# Designing a nanobody against Sm D2

The target is small nuclear ribonucleoprotein Sm D2 from Parabasalia.

Target sequence: MTEDPQPEDSMEPSEMTNLQTGPMAPIVKAVYDKEPLLIALRSNRKLYGYIKAVDRHWNMILEHVIEITPTPAKPGQPAAAPIQRRINRLFLRGDNVICIYPNPKPIENSA

Starting nanobody, numbered sequentially along the chain: EVQLVESGGGVVQPGGSLRLSCVASRIGYILRIVAWYRQTPGNQRDWLATIYVGDVIEYADSVKGRFTVSRDNAKNTVYLQMNSLRPEDTALYYCRDTVGDYWGQGTLVTVSS

Backbone model:
């Protein structure tokens, strides 16, 4: 067995609890609820997928991701839809994240 | 097996307006990322706009300023408001749920006198 200490892949328990009551609360809730999120990256790229793990620096492991990449406009040609690529699992560095949009949830009972 | 349903198409004179609606056939299926396309016979579908969660919206330059996409989360409905319509806007209009890759049947818009 290696002598290496166990790596801390996610936040300390007390740090996680503080984030559940602050501005990160919807993101932490989505991780626990297994809800997908839209993550805006620089260069107007977007990721839509599930956060499997997140640390205190916003580094993330994402699963079942749809990566959405803008198609550059060319003069004299029709606009093309953004390119979508499916990625099963993705490591995302926190410094690439611009904003995160949680899914809207209906408040009313659907019954 | 989700099916999208477009409505609101019809015949309108040049300069007129129409509002298209897009809903899911299955109760409880939440529309999240919805794109609008249009198609004329013999041509590929042209992308018009995409609305994402959080009301992030992207438009094709050809319709920017004339078309507006919106969402009503309480009704789980996405709209395409088309203003200043021109004869070249005549087409079959589709909505697409890009998450599940579901399409609607299309609703016909005809712009003519």
């Amino acid at each position: 067995m290696t002598e290496d200490p166990q790596p801390e892949d996610s936040m300390e328990p007390s740090e996680m609890t503080n984030l559940q009551t602050g501005p990160m609360a919807p993101i932490v809730k989505a991780v626990y609820d297994k809800e997908p999120l839209l993550i805006a990256l620089r260069s107007n790229r977007k990721l839509y997928g599930y956060i499997k793990a997140v640390d205190r620096h916003w580094n993330m492991i994402l699963e079942h991701v749809i990566e959405i990449t803008p198609t550059p406009a060319k003069p004299g040609q029709p606009a093309a839809a953004p390119i979508q690529r499916r990625i099963n699992r993705l490591f995302l560095r926190g410094d690439n994240v611009i904003c995160i949009y949680p899914n809207p949830k209906p408040i009313e009972n659907s019954a | 097996e989700v099916q999208l349903v477009e409505s609101g198409g019809g015949v309108v004179q040049p300069g007129g307006s129409l509002r298209l609606s897009c809903v899911a056939s299955r109760i409880g299926y939440i529309l999240r990322i919805v794109a609008w396309y249009r198609q004329t016979p013999g041509n590929q579908r042209d992308w018009l706009a995409t609305i994402y969660v959080g009301d992030v919206i992207e438009y094709a330059d050809s319709v920017k300023g004339r078309f507006t996409v919106s969402r009503d989360n309480a009704k789980n409905t996405v709209y395409l408001q088309m203003n200043s319509l021109r004869p070249e806007d005549t087409a079959l209009y589709y909505c697409r749920d890009t998450v599940g890759d579901y399409w609607g049947q299309g609703t016909l818009v005809t712009v003519s006198s």

All structures and binding outcomes here are a model's in silico predictions, not measurements.

Step 1. The nanobody receives Y52H in CDR2 along with T98G and V99I in CDR3, and the predicted effect is strongly negative. In the starting design, Tyr52 rests against the target's Leu38, Lys46 and Ile68, while Thr98 hydrogen bonds to target Gln84. Binder Val99 touches target Tyr48 and makes a backbone hydrogen bond to Arg86. The variant cannot be placed reliably. A smaller, more polar ring and a more flexible loop could both contribute, but the replacements cannot be judged separately.

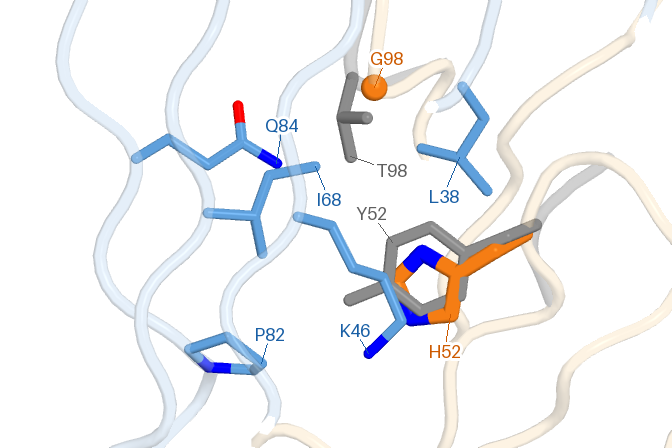
Y52H and T98G laid onto the earlier pose, with old side chains in gray, new ones in orange, and target Leu38, Lys46, Ile68 and Gln84 in blue. Here and below, any dashes link polar atoms that lie close in one sampled model; the description keeps to bonds found in a majority of the models.

Step 2. R96K, in CDR3, is predicted to improve binding. Arg96 has no stable contact with the target, and Lys96 only grazes its Gln84. The clearer changes are nearby, where target Arg86 gains a backbone hydrogen bond from binder Thr98 and a salt bridge with binder Asp101. Lysine keeps the positive charge with a smaller head group, which may let the loop settle against this target strand. The variant becomes the parent sequence, on which subsequent replacements are made.

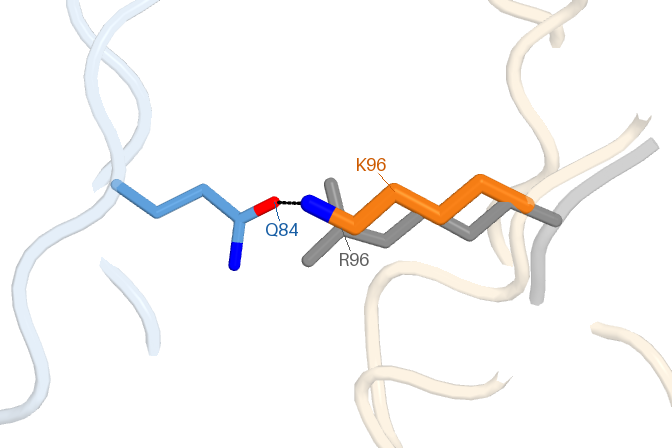
R96K with target Gln84.

Step 3. E58D, in CDR2, is computed to be favorable. Both glutamate and aspartate form a salt bridge with target Lys46, so the contacts alone do not explain the gain. Aspartate is one methylene shorter and may give up less freedom in holding the same pairing. Asp58 joins the parent sequence.

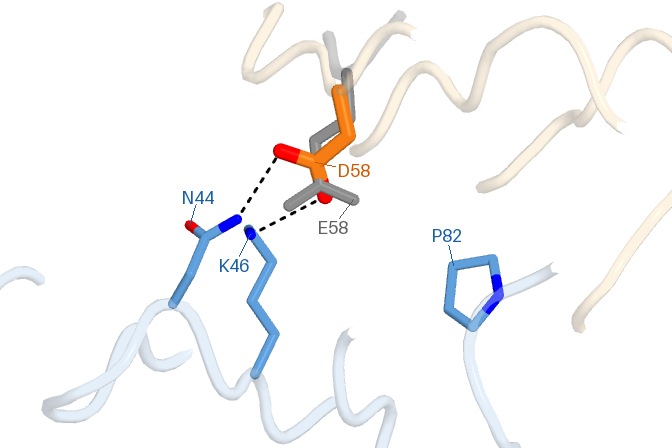
E58D with target Asn44, Lys46 and Pro82.

Step 4. A variant combining R32K in CDR1 with T50Y and Y52F in CDR2 outperforms the parent sequence in silico. Thr50 has no lasting contact, whereas Tyr50 reaches target Ile68 and Pro82. Phe52 keeps the tyrosine's partners, suggesting that the hydroxyl is dispensable. Lys32 still hydrogen bonds to target Tyr48 and lies against Asn103, but gives up arginine's hydrogen bond to Asn103 and its packing with Tyr48. Binder Ile33 also loses touch with target Ile68. The new ring over nonpolar surface is a plausible source of the gain, though no replacement is isolated. All three are carried forward.

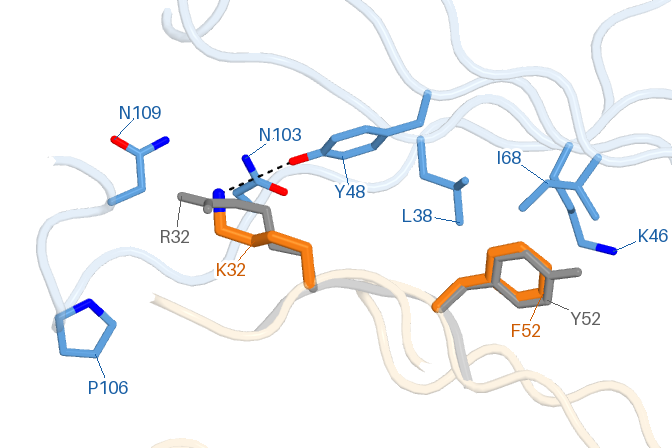
Y52F and R32K with target Leu38, Lys46, Tyr48, Ile68 and Asn103.

Step 5. D101S, in CDR3, leaves predicted binding essentially unchanged. Asp101 hydrogen bonds to target Gln84 and forms a salt bridge with Arg86, while serine offers just a hydrogen bond to Arg86. A neutral polar partner apparently serves about as well as a charged one here. The parent sequence keeps Asp101.

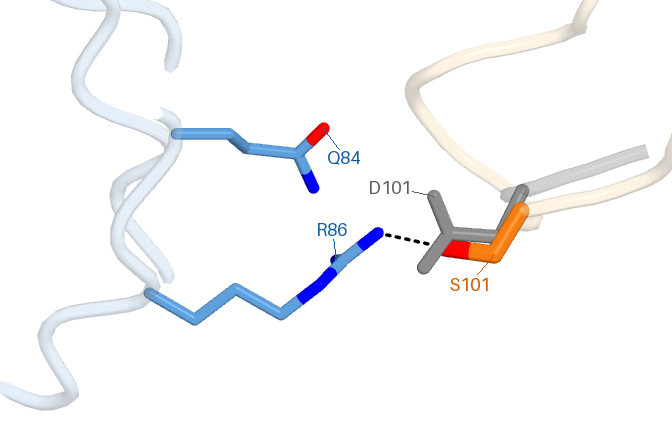
D101S with target Gln84 and Arg86.

Step 6. V53A, in CDR2, is predicted to impair binding. Valine nestles among the target's Leu38, Tyr48 and Pro104, but alanine reaches only Leu38. Binder Arg71 picks up a contact with Pro104, which apparently does not make up for the underfilled hydrophobic patch. Val53 stays.

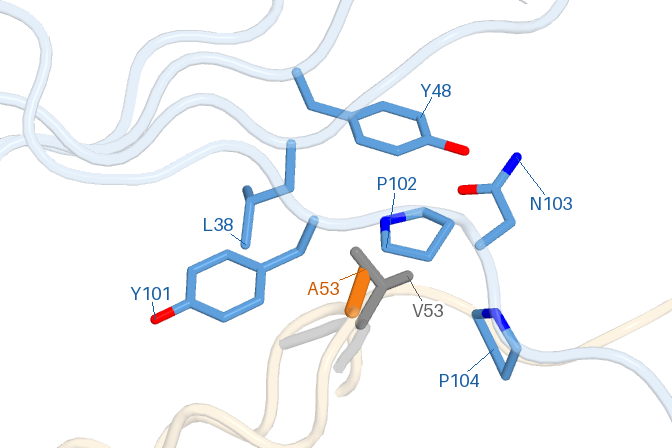
V53A with target Leu38, Tyr48 and Pro104.

Step 7. I30L, in CDR1, is computed to be neutral. The side chain trades a contact with target Ile107 for one with neighboring Pro106. These nonpolar contacts along a target loop seem interchangeable, and the parent sequence retains Ile30.

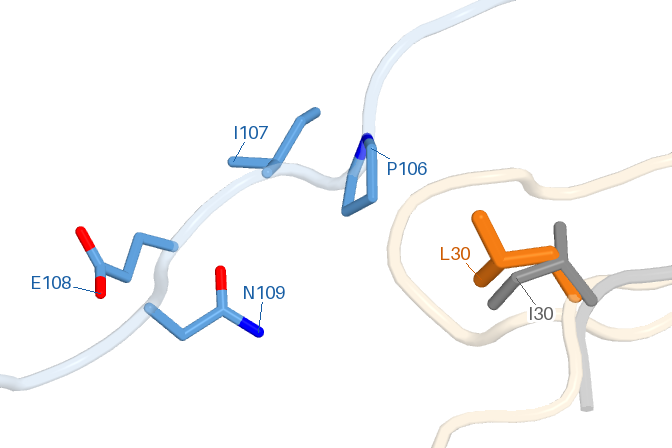
I30L with target Pro106 and Ile107.

Step 8. For T98Y, the predicted effect is strongly negative. Tyrosine preserves threonine's packing against target Gln84 and its backbone hydrogen bond to Arg86, and adds a contact with Ile68. The contacts therefore do not account for the drop. One possibility is that a large ring fits awkwardly where CDR3 runs close to the target strand. Thr98 remains.

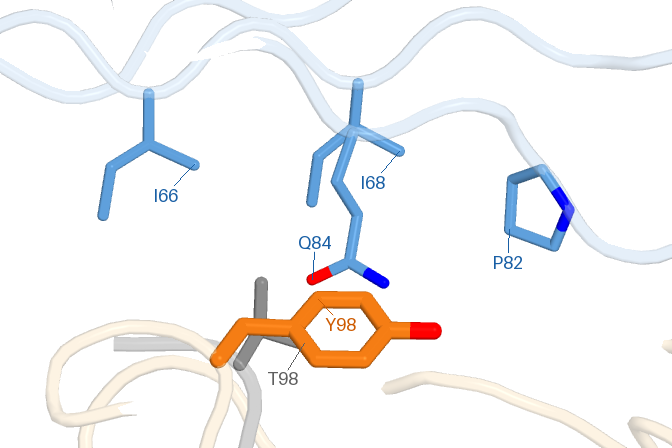
T98Y with target Ile66, Ile68, Pro82 and Gln84.

Step 9. F52I underperforms the parent sequence in silico by a wide margin. Phe52 covers the target's Leu38, Lys46 and Ile68, and with isoleucine no dependable binding pose emerges. Both residues are hydrophobic, so shape is the likely issue: a flat ring can span these strand residues in a way a shorter, branched chain may not. Phe52 is kept.

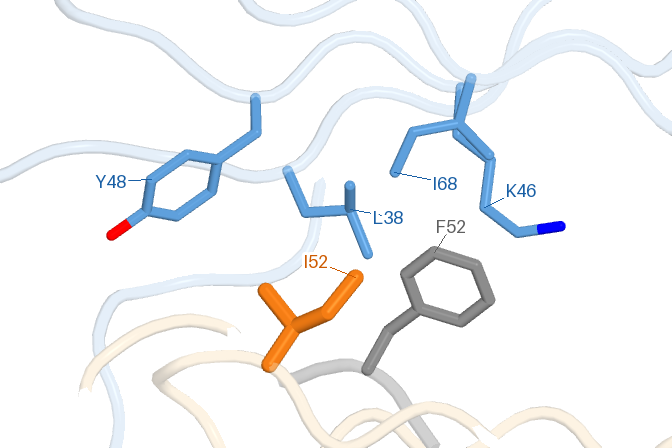
F52I with target Leu38, Lys46, Tyr48 and Ile68.

Step 10. I33K, in CDR1, is computed to be highly unfavorable. Ile33 sits against target Tyr48, whereas the lysine variant has no well-defined position on the target. Bringing a charge into this largely nonpolar area probably means stripping away its water with little in return. The replacement is dropped.

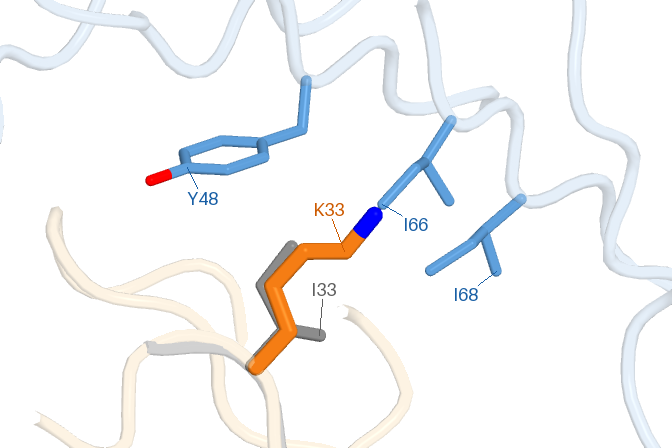
I33K laid onto the earlier pose, with target Tyr48, Ile66 and Ile68.

Step 11. Together, Y50H, F52W and T98F are predicted to impair binding severely. His50 keeps target Pro82 but loses Ile68, and Trp52 touches the same residues as Phe52. Phe98 retains threonine's contacts, adding target Ile68 and a backbone hydrogen bond to Gln84, while binder Lys32 stops packing against target Asn103. The ring at position 98 echoes step 8, but the other replacements may share the blame. None is kept.

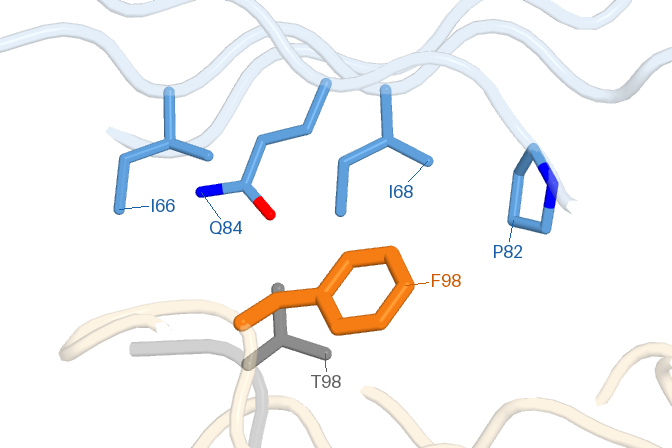
T98F with target Ile66, Ile68, Pro82 and Gln84.

Step 12. The combination of Y50M, V53P and V99D has a large negative predicted effect. Met50 maintains the tyrosine's contacts, but Pro53 loses target Tyr48. Asp99 still touches Tyr48, yet lacks valine's contact with target Ile66 and its backbone hydrogen bond to Arg86. Binder Ile33 regains target Ile68. A carboxylate at a nonpolar site and a proline restricting CDR2 are both plausible costs, and the parent sequence stands.

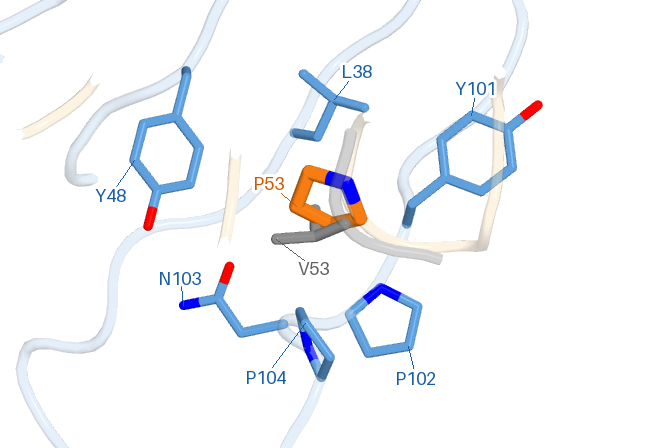
V53P with target Leu38, Tyr48 and Pro104.

Step 13. I30V performs on a par with the parent sequence in silico. The shorter valine loses target Ile107 and finds no consistent partner. Together with step 7, this suggests that position 30 contributes little. Ile30 stays.

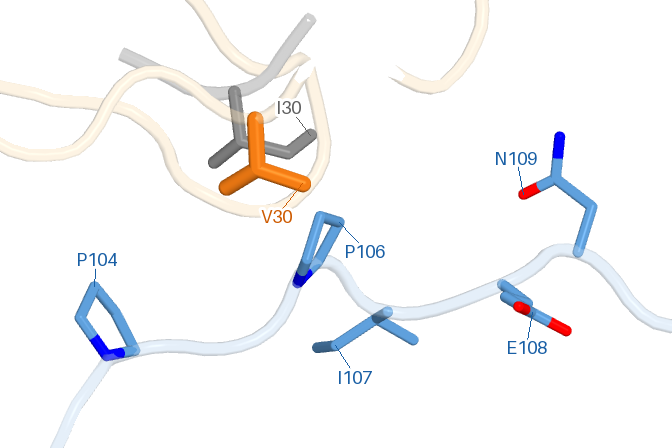
I30V with target Pro104, Pro106 and Ile107.

Step 14. Y50G, G54D and V99A are jointly computed to be very unfavorable. Glycine removes the ring that meets target Ile68 and Pro82, and alanine trims the side chain that meets Tyr48 and Ile66. Aspartate adds a charge where Gly54 just brushes target Tyr101. No reliable pose results, so lost hydrophobic packing is a reasonable but unconfirmed explanation. The variant is set aside.

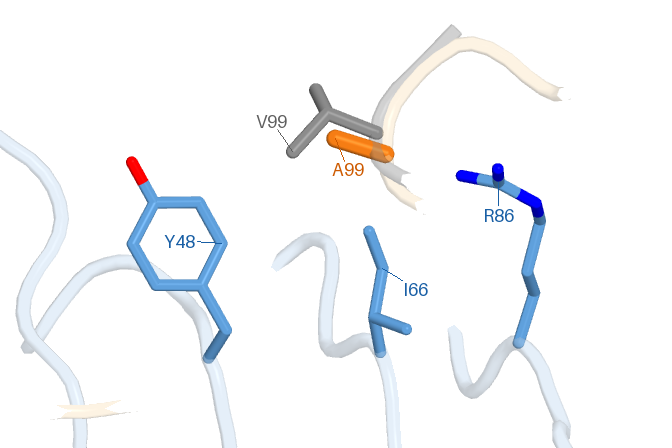
V99A laid onto the earlier pose, with target Tyr48, Ile66 and Arg86.

Step 15. T98W greatly underperforms the parent sequence in silico. Tryptophan keeps threonine's contacts and also reaches target Ile68 and Pro82. Elsewhere, binder Val56 gains target Lys46, but binder Asp58 loses its salt bridge to that lysine. Binder Lys32 and Val53 also lose their packing with target Asn103 and Leu38, respectively. The bulky indole seems to gain local contact by displacing the other loops. Thr98 is retained.

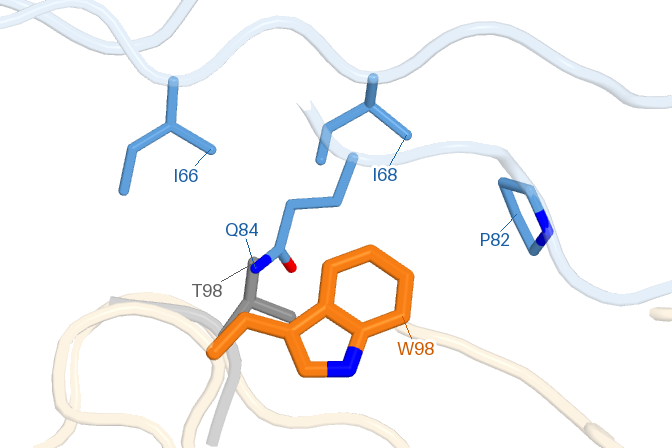
T98W with target Ile66, Ile68, Pro82 and Gln84.

Step 16. G54A, in CDR2, makes no appreciable difference to predicted binding. The added methyl group turns a glancing contact with target Tyr101 into firmer packing, while binder Val53 loses target Pro104. The two changes may cancel, and the parent sequence keeps Gly54.

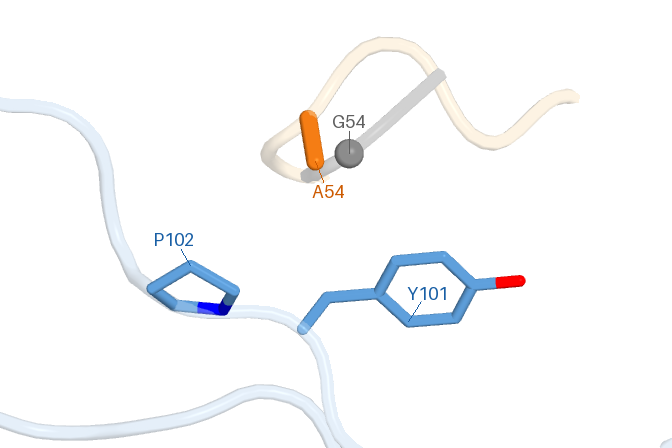
G54A with target Tyr101 and Pro102.

The best design is the one from step 4, carrying R32K, T50Y, Y52F, E58D and R96K. It far outperforms the starting nanobody in silico, although confidence in its modelled interface is moderate.

Final sequence: EVQLVESGGGVVQPGGSLRLSCVASRIGYILKIVAWYRQTPGNQRDWLAYIFVGDVIDYADSVKGRFTVSRDNAKNTVYLQMNSLRPEDTALYYCKDTVGDYWGQGTLVTVSS

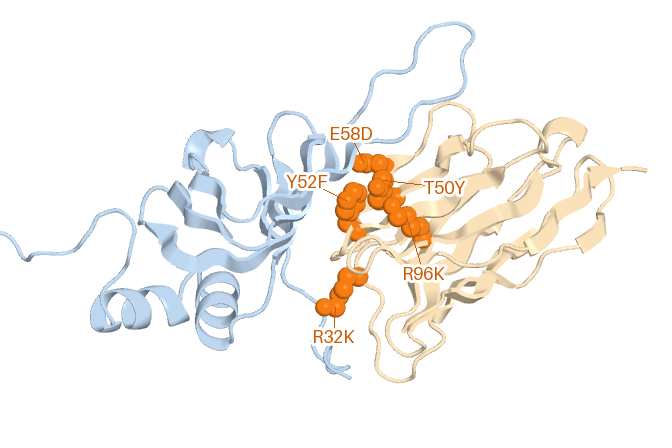
The final complex, with the target in pale blue, the binder in pale orange and side chains that differ from the start as orange spheres.

Against Sm D2, the predictions favor a binder that covers the target's strand residues Leu38, Tyr48, Ile66 and Ile68 with well-fitted nonpolar side chains. On the nanobody, that means a phenyl ring at position 52, valine rather than alanine at 53, and isoleucine rather than lysine at 33. Tyr50 and Val99 extend this surface, though they were only changed alongside other positions. Framework Trp47 rests against the target's Ala81 and Pro82.

Around that core, the predictions favor binder Asp58 opposite target Lys46, Lys96 near target Gln84, and a compact Thr98 whose backbone, like that of Val99, bonds to target Arg86. Binder positions 30, 54 and 101 tolerate the modest replacements tried. The changes to avoid are large aromatics at 98, loss of the ring at 52, and added charge or trimmed side chains in the hydrophobic core.